# Designing a minibinder against a lactose/cellobiose PTS IIB subunit

A lone arginine stands out at this site, the only charged residue among small polar groups, aromatic rings and hydrophobic patches. The target is the lactose/cellobiose-specific IIB subunit of a phosphotransferase system (PTS) from Erysipelotrichales.

Target sequence: MNILLVCGMGASTSIVVNAMKEHLTEEEQDWVIEARSSQDVKEIAGKYDLVLLAPQVRYQKEMVEEYCTPLGVRVMVLDSFAYGTCNGESIMKMVRGELHHG

Starting binder, 81 residues: GEMELAREIMKRLFEVAQEIREEKGSEDEYLFDRLLGAGFMVIDKGDLDPKVLNMSKEEFIEYYSKRSPEFRKVYEEILNQ

Structure prediction before any mutation:
């Protein structure tokens, strides 16, 4: 699975990405979790299975979906509580649910 | 280091937002979510001043409102609900 976190590209992003990676299972060790600014999404979205929106860029959801939906790439907004507490376990549980929701 | 400072500031931001929710009551969780999102953007733009960790709730809100028009706007909406 290739997962993109769209974010403000700062310290909170790095903390959250690391927390998510810490909660990858043995079966998920080949998963890719990357963070990019919203300005890059149009050019790169097709490389990913799921795009996560950090709370600080949630206002861009509709625009990101316009790029992602035609490519079969799903978009979800991360819960502000899970993001603010850096709860990688909770975030990954939601991510797995979204990918399974199929 | 800066990662640890950022984590502490994220925690403080969350605490302030929770105090606001407890004091004003919130029927609209969108306002609370928007306030946190605006604060996270200040952190992600690199505004990592450790003095915010010791600010009162009121000082913290003023500090972030000056740095984020969205933070100010959302806080004012919370006050007027």
């Amino acid at each position: 699975m290739n997962i993109l976190l769209v974010c403000g590209m700062g310290a909170s992003t790095s903390i959250v990405v690391n927390a998510m990676k810490e909660h990858l299972t043995e079966e998920e060790q080949d998963w890719v979790i990357e963070a990019r600014s919203s300005q890059d999404v149009k050019e790169i979205a097709g490389k990913y299975d799921l795009v996560l929106l950090a709370p600080q860029v949630r206002y861009q959801k509709e625009m990101v979906e316009e790029y992602c939906t035609p490519l079969g790439v799903r978009v979800m907004v991360l819960d502000s509580f899970a993001y603010g507490t850096c709860n990688g376990e909770s975030i990954m549980k939601m991510v797995r649910g979204e990918l399974h929701h199929g | 280091g800066e990662m640890e400072l950022a984590r502490e500031i994220m925690k403080r931001l969350f605490e302030v937002a929770q105090e606001i929710r407890e004091e004003k009551g919130s029927e609209d969780e969108y306002l609370f979510d928007r306030l946190l999102g605006a604060g996270f953007m200040v952190i992600d733009k690199g505004d990592l001043d450790p003095k915010v960790l010791n600010m009162s709730k009121e000082e913290f809100i003023e500090y972030y409102s000056k740095r984020s028009p969205e933070f100010r706007k959302v806080y004012e909406e919370i006050l007027n609900q």

All structures and binding effects here are predictions, which only experiments could confirm. Each trial edits the binder and is compared with the parent sequence, the best design so far. The starting binder has no reliably modelled position on the target.

## Trial 1: alanine 6 to valine, glutamate 29 to leucine, tyrosine 30 to glutamate

Problem: What comes of enlarging a helix 1 side chain while shifting a negative charge along helix 2?

Solution: The predicted effect is neutral. Val6 settles against target Ala11 and Ile15, Leu29 grazes target Phe81, and Glu30 finds no lasting partner. These contacts bring no net advantage, so the parent sequence stays.

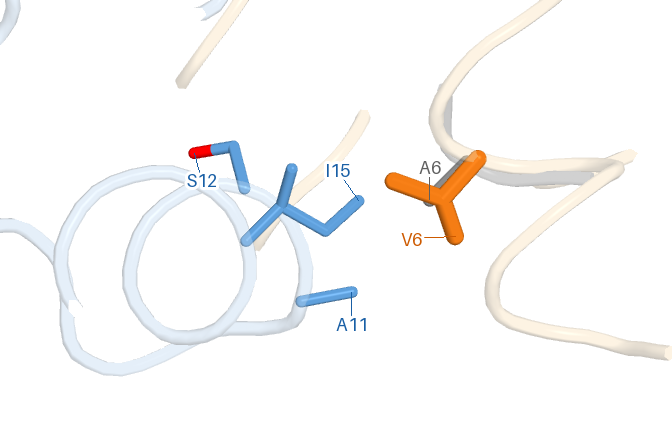
Alanine 6 to valine beside target Ala11, Ser12 and Ile15, with the old side chain gray, the new one orange and target residues blue. Each close-up shows one of several predicted models, with close polar atoms joined by dashes; the text goes by what most predictions agree on, which may be fewer bonds.

## Trial 2: arginine 34 to lysine, glycine 37 to asparagine, aspartate 44 to proline

Problem: How does helix 2 take these edits?

Solution: The set is computed to be unfavorable and is dropped. Neither design docks reliably, so contacts offer no explanation, though proline often disrupts helices.

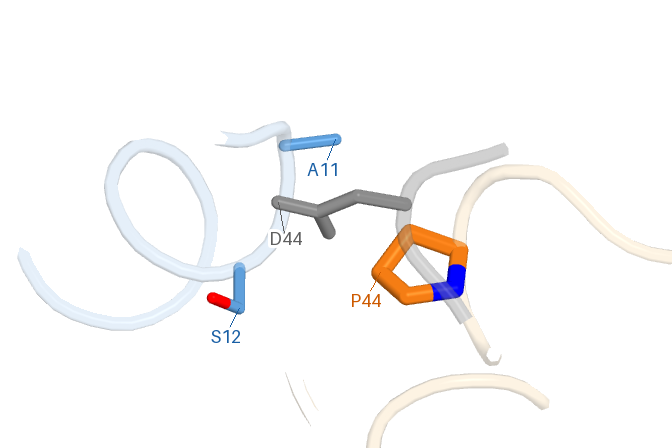
Aspartate 44 to proline near target Ala11 and Ser12, with the old binder superimposed on the new pose.

## Trial 3: methionine 3 to arginine, tyrosine 30 to tryptophan, phenylalanine 40 to leucine

Problem: What follows from adding charge to helix 1 and resizing side chains on helix 2?

Solution: The prediction is essentially unchanged. The binder still has no settled placement, and the parent sequence stands.

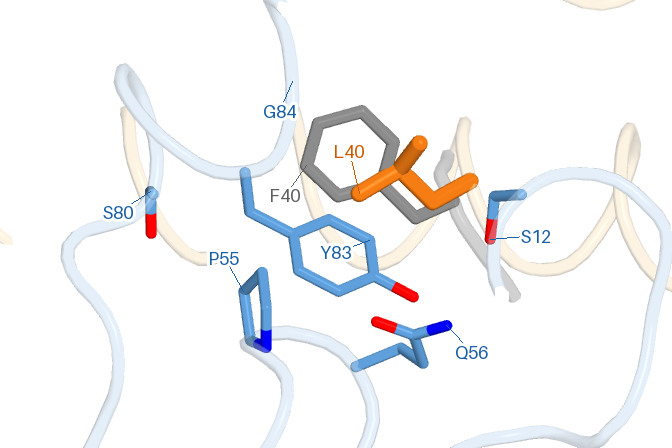
Phenylalanine 40 to leucine near target Ser12, Gln56 and Tyr83.

## Trial 4: methionine 3 to glutamate, methionine 41 to arginine

Problem: What if a methionine on each helix becomes charged?

Solution: Neither gain nor loss is predicted. Glu3 lies against target Ile15 and Arg41 brushes target Gln56, but neither forms a salt bridge. The edits are set aside.

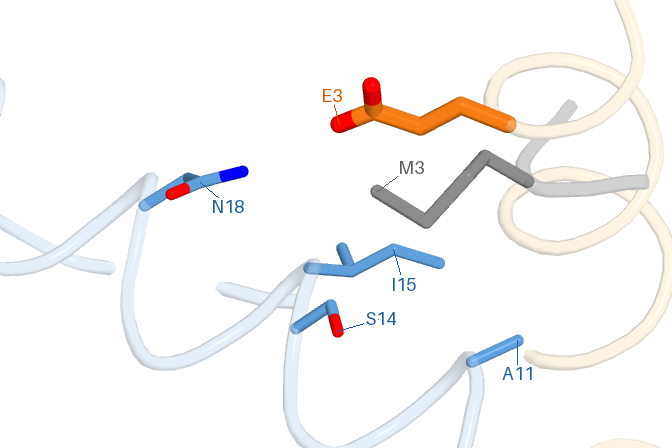
Methionine 3 to glutamate near target Ser14, Ile15 and Asn18.

## Trial 5: alanine 6 to valine, phenylalanine 40 to tyrosine

Problem: How does a branched side chain on helix 1 combine with an added hydroxyl on helix 2?

Solution: The pair gives a large predicted gain and enters the parent sequence. The binder now docks convincingly, with Val6 against target Ala11 and Ile15, and Tyr40 against target Ser12, Gln56 and Tyr83. Valine plausibly suits the greasy patch, and tyrosine the mix of polar and aromatic neighbors. Val6 brought no gain with different partners in trial 1, which hints at Tyr40 or the combination, but neither edit is tested alone.

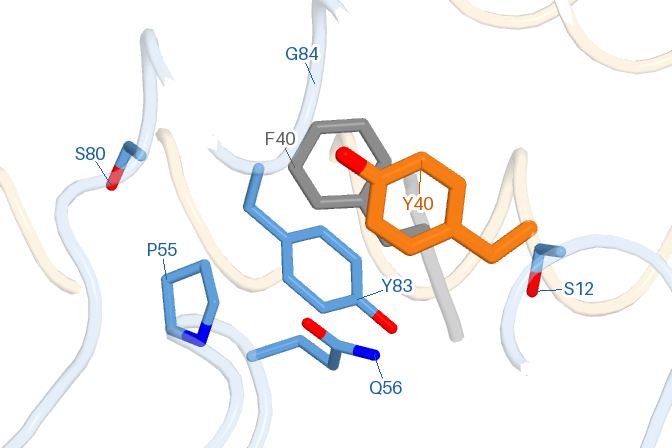
Phenylalanine 40 to tyrosine among target Ser12, Gln56 and Tyr83.

## Trial 6: methionine 10 to tryptophan, phenylalanine 14 to threonine, glycine 37 to tyrosine

Problem: What happens when bulk is redistributed across both helices?

Solution: A large predicted loss results, and the edits are discarded. In the parent sequence, Met10 nestles against target Ser12, Ile15 and Cys86, Phe14 covers target Phe81 and Gly84, and Gly37 skims target Gln56. The variant no longer docks reliably. The new rings may crowd the interface, while threonine may leave a gap.

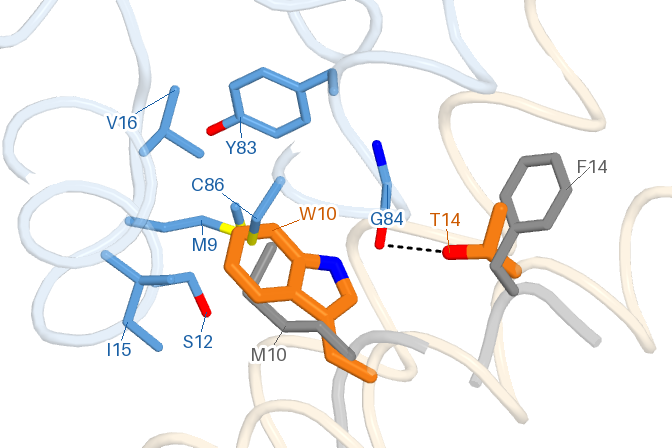
Methionine 10 to tryptophan and phenylalanine 14 to threonine near target Ser12, Ile15, Gly84 and Cys86.

## Trial 7: glutamine 18 to methionine, glutamate 29 to leucine

Problem: What if a polar residue on each helix turns hydrophobic?

Solution: This is computed to be strongly unfavorable, so the parent sequence stays. Position 18 has no steady contact either way, while Leu29 forfeits Glu29's salt bridge to target Arg58. Helix 1 contacts also shift: Met10 gains target Tyr83, but both it and Arg7 leave target Ile15, and Lys11 leaves target Thr85. Either change in contacts could contribute.

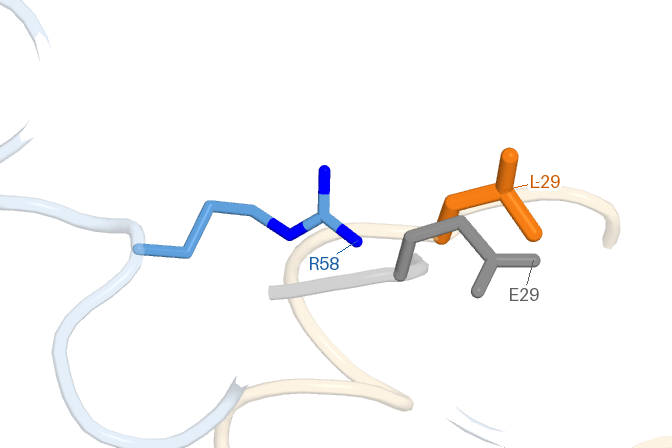
Glutamate 29 to leucine beside target Arg58.

## Trial 8: arginine 7 to glutamate, glutamate 29 to leucine, tyrosine 30 to glutamate

Problem: How does a charge reversal on helix 1 work alongside a shifted charge on helix 2?

Solution: The result is a predicted gain, and all three edits carry forward. Glu7 rests on target Ile15 and Cys86, as Arg7 did, and Phe14 picks up target Thr85. Yet the salt bridge from position 29 disappears, as does Tyr30's packing against target Arg58 and Tyr59, so contacts explain the gain poorly. That bridge is evidently dispensable here, making it an incomplete explanation for trial 7.

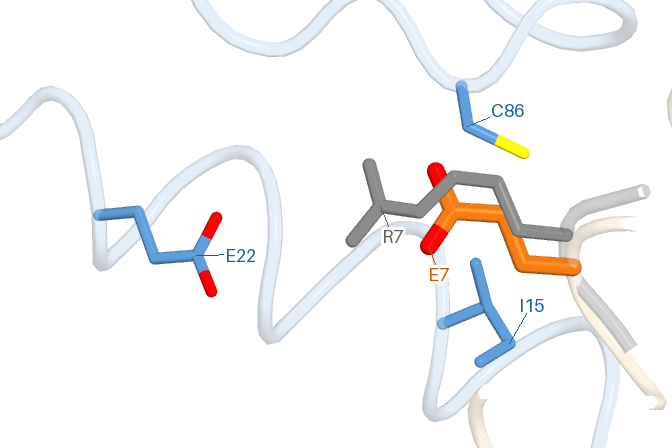
Arginine 7 to glutamate near target Ile15, Glu22 and Cys86.

## Trial 9: methionine 10 to aspartate, lysine 11 to arginine, phenylalanine 14 to methionine

Problem: What does reworking the middle of helix 1 do?

Solution: The computed effect is strongly unfavorable, and the set is rejected. No dependable pose remains. Lys11 only grazed target residues 84 to 86, so the likelier causes are a charge in Met10's largely nonpolar niche and removal of Phe14's ring from target Phe81, Gly84 and Thr85.

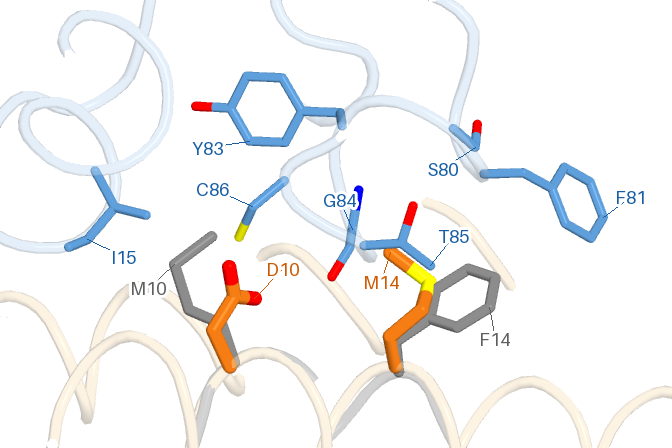
Methionine 10 to aspartate and phenylalanine 14 to methionine, overlaid on the earlier pose near target Ile15, Phe81 and Cys86.

## Trial 10: lysine 11 to leucine, arginine 21 to tyrosine

Problem: What if helix 1 gives up two positive charges?

Solution: The predicted loss is large, and neither edit is kept. Lys11 lightly touched target Gly84, Thr85 and Cys86, and Arg21 just reached target Phe81. Such faint contacts do not explain why the docking becomes unreliable.

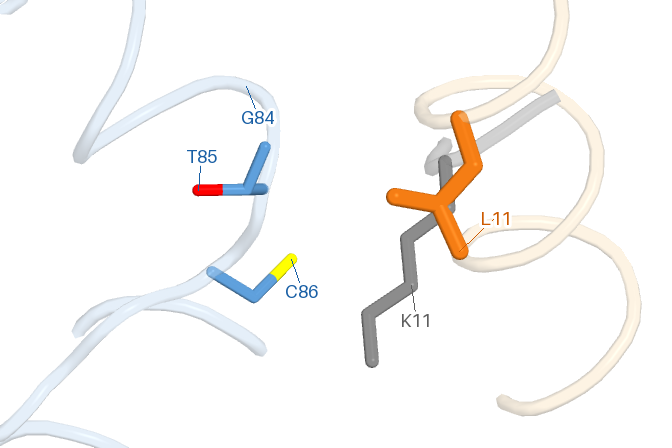
Lysine 11 to leucine beside target Gly84, Thr85 and Cys86.

## Trial 11: serine 26 to leucine, methionine 41 to arginine

Problem: What comes of a hydrophobic loop residue and a new charge on helix 2?

Solution: The pair is computed to be favorable and joins the parent sequence. Neither position holds a steady target contact before or after, so any benefit is presumably indirect, perhaps through the binder's own fold.

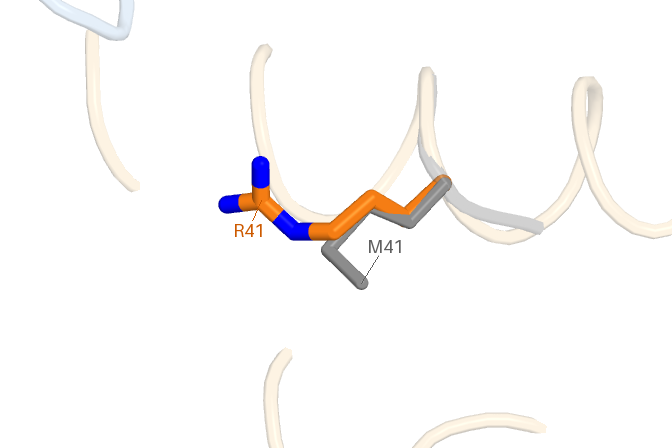
Methionine 41 to arginine, with no target residue close enough to draw.

## Trial 12: lysine 11 to leucine, aspartate 33 to tryptophan, glycine 37 to asparagine

Problem: How does the binder respond to a charge removed from each helix and a side chain added at 37?

Solution: A large loss is predicted, leaving the parent sequence in place. There, Asp33 leans on target Pro55, forms a salt bridge with target Arg58 and hydrogen-bonds to target Ser80. Tryptophan cannot supply that carboxylate chemistry, and the variant loses its defined pose. Replacing Lys11, now against target Thr85, or Gly37, near target Gln56, may also matter.

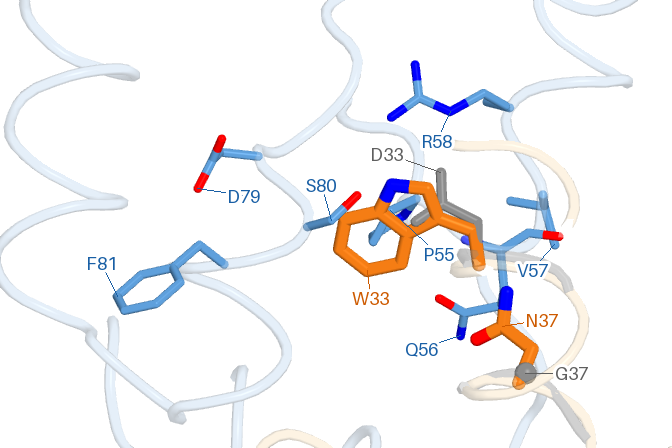
Aspartate 33 to tryptophan and glycine 37 to asparagine, overlaid on the earlier pose near target Pro55, Gln56, Arg58 and Ser80.

## Trial 13: methionine 10 to serine, phenylalanine 14 to tyrosine, aspartate 33 to glutamate

Problem: What happens when hydroxyls arrive on helix 1 and an acid lengthens on helix 2?

Solution: Together they are computed to be strongly unfavorable and are dropped. The docking becomes uncertain. Serine probably cannot fill Met10's space against target Ile15 and Cys86. The edits at 14 and 33 are conservative, but their separate effects are unknown.

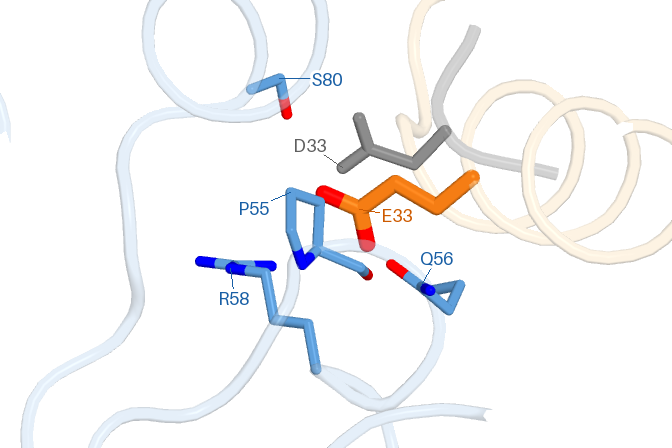
Aspartate 33 to glutamate near target Pro55, Arg58 and Ser80.

## Trial 14: methionine 3 to threonine, aspartate 44 to histidine

Problem: What follows from a shorter side chain early in helix 1 and a ring late in helix 2?

Solution: The variant shows a large predicted loss and is not retained. Met3 lay against target Ser14 and Ile15. Asp44 sat on target Gly10, hydrogen-bonding to the backbone of target Ala11 and Ser12 and to that serine's side chain. Backbone NH groups at a helix's start welcome a small anion, so histidine may fit poorly. No reliable pose survives.

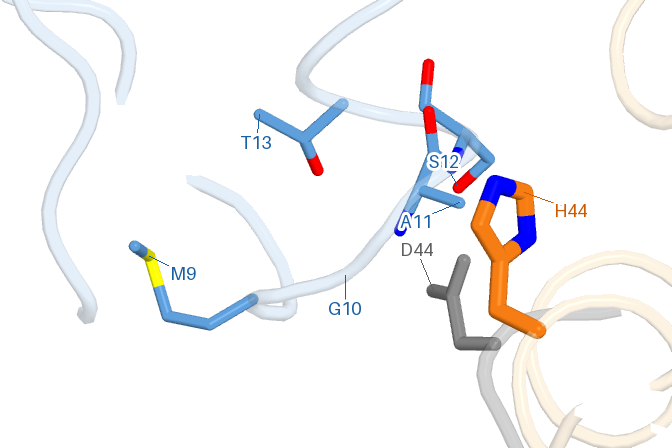
Aspartate 44 to histidine, overlaid on the earlier pose near target Gly10, Ala11 and Ser12.

## Trial 15: methionine 3 to serine, phenylalanine 14 to asparagine, leucine 29 to phenylalanine

Problem: What if helix 1 becomes more polar while helix 2 gains a ring?

Solution: This brings a large predicted loss, and the parent sequence holds. The binder has no clear placement. Small polar groups probably cannot replace Met3 on target Ile15 or Phe14 on target Phe81, whereas Leu29 merely brushed target Ser80.

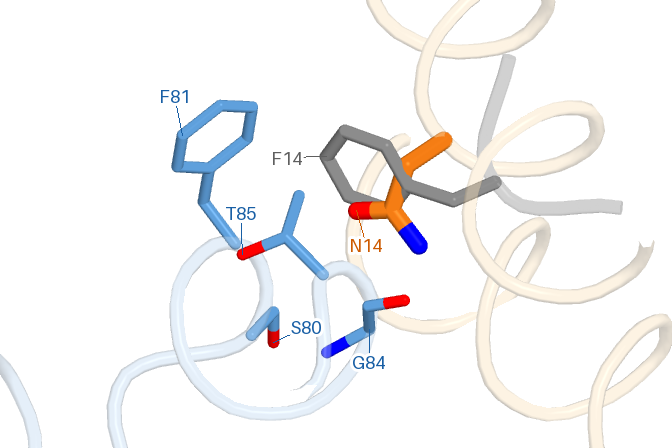
Phenylalanine 14 to asparagine near target Phe81, Gly84 and Thr85.

## Trial 16: glutamate 7 to valine, aspartate 33 to leucine

Problem: How does the binder fare when an acid on each helix becomes hydrophobic?

Solution: The edits are computed to be unfavorable and are not adopted. Val7 keeps Glu7's contacts with target Ile15 and Cys86. Leu33 rests against target Pro55 and Arg58 but loses the salt bridge and the hydrogen bond to target Ser80. Glu30 now pairs with that arginine, perhaps softening the loss. Phe14 trades target Thr85 for Ser80, which binder Phe32 leaves.

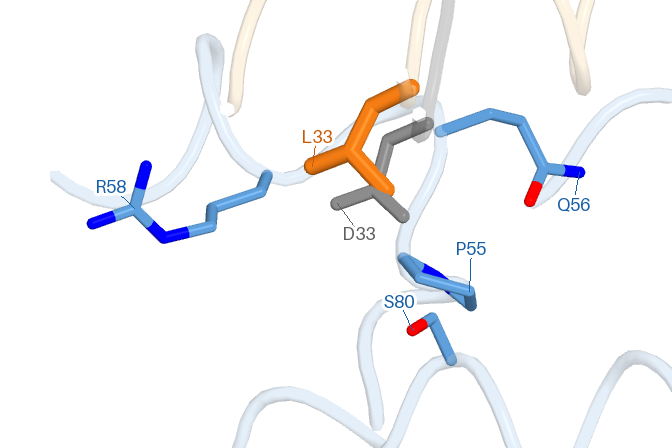
Aspartate 33 to leucine near target Pro55, Arg58 and Ser80.

## Trial 17: glutamate 7 to tyrosine, isoleucine 43 to lysine, aspartate 44 to lysine

Problem: What do a ring on helix 1 and adjacent lysines on helix 2 produce?

Solution: They produce a large predicted loss and are discarded. The pose is no longer dependable. Lysine cannot accept the hydrogen bonds that Asp44 received from the target backbone, a plausible cause. Ile43 only skimmed target Ser12, though Tyr7 might also crowd target Ile15 and Cys86.

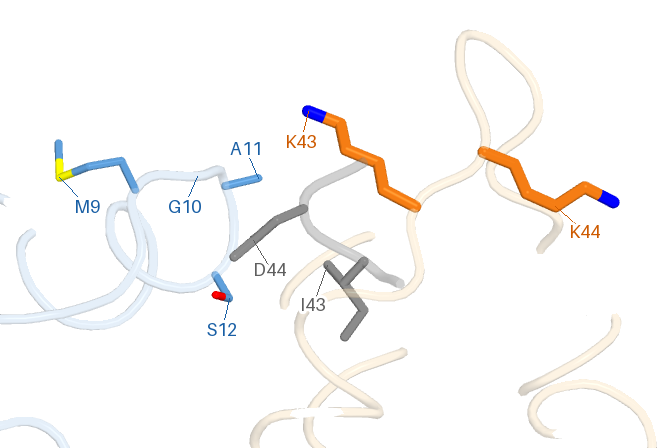
Aspartate 44 to lysine and isoleucine 43 to lysine, overlaid on the earlier pose near target Gly10, Ala11 and Ser12.

## What this target wants from a binder

The best design comes from trial 11, with a confidently modelled interface and a large predicted gain over the start. It carries Val6, Glu7, Leu26, Leu29, Glu30, Tyr40 and Arg41.

Final binder: GEMELVEEIMKRLFEVAQEIREEKGLEDLELFDRLLGAGYRVIDKGDLDPKVLNMSKEEFIEYYSKRSPEFRKVYEEILNQ

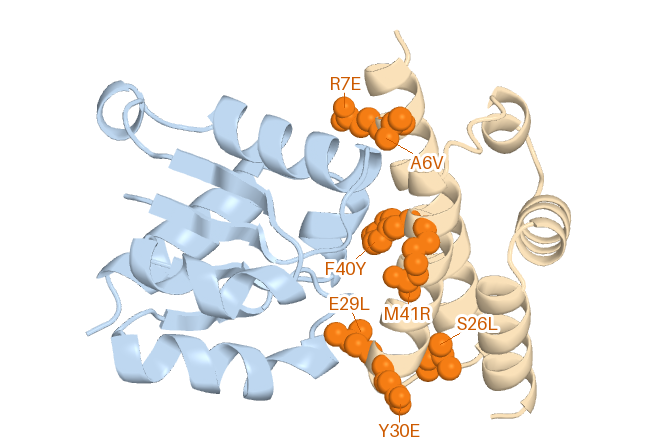
The final complex, with the target pale blue, the binder pale orange and side chains that differ from the start as orange spheres.

On helix 1, the predictions favor hydrophobic Met3, Val6 and Met10 around target Ile15, and Phe14 against target Phe81, Gly84 and Thr85. Glu7 and Lys11 add packing on target Cys86 and Thr85, respectively.

On helix 2, they favor short acids: Asp33 for target Arg58 and Ser80, and Asp44 for the backbone at target Ala11 and Ser12. Between them, Tyr40 meets target Ser12, Gln56 and Tyr83, while Phe32 rests on target Ser80.

Because the edits come in groups, each position's role remains an inference. Still, the predictions argue against polar or much bulkier residues at 10, replacing Phe14 or Lys11, enlarging Gly37, and giving up either aspartate.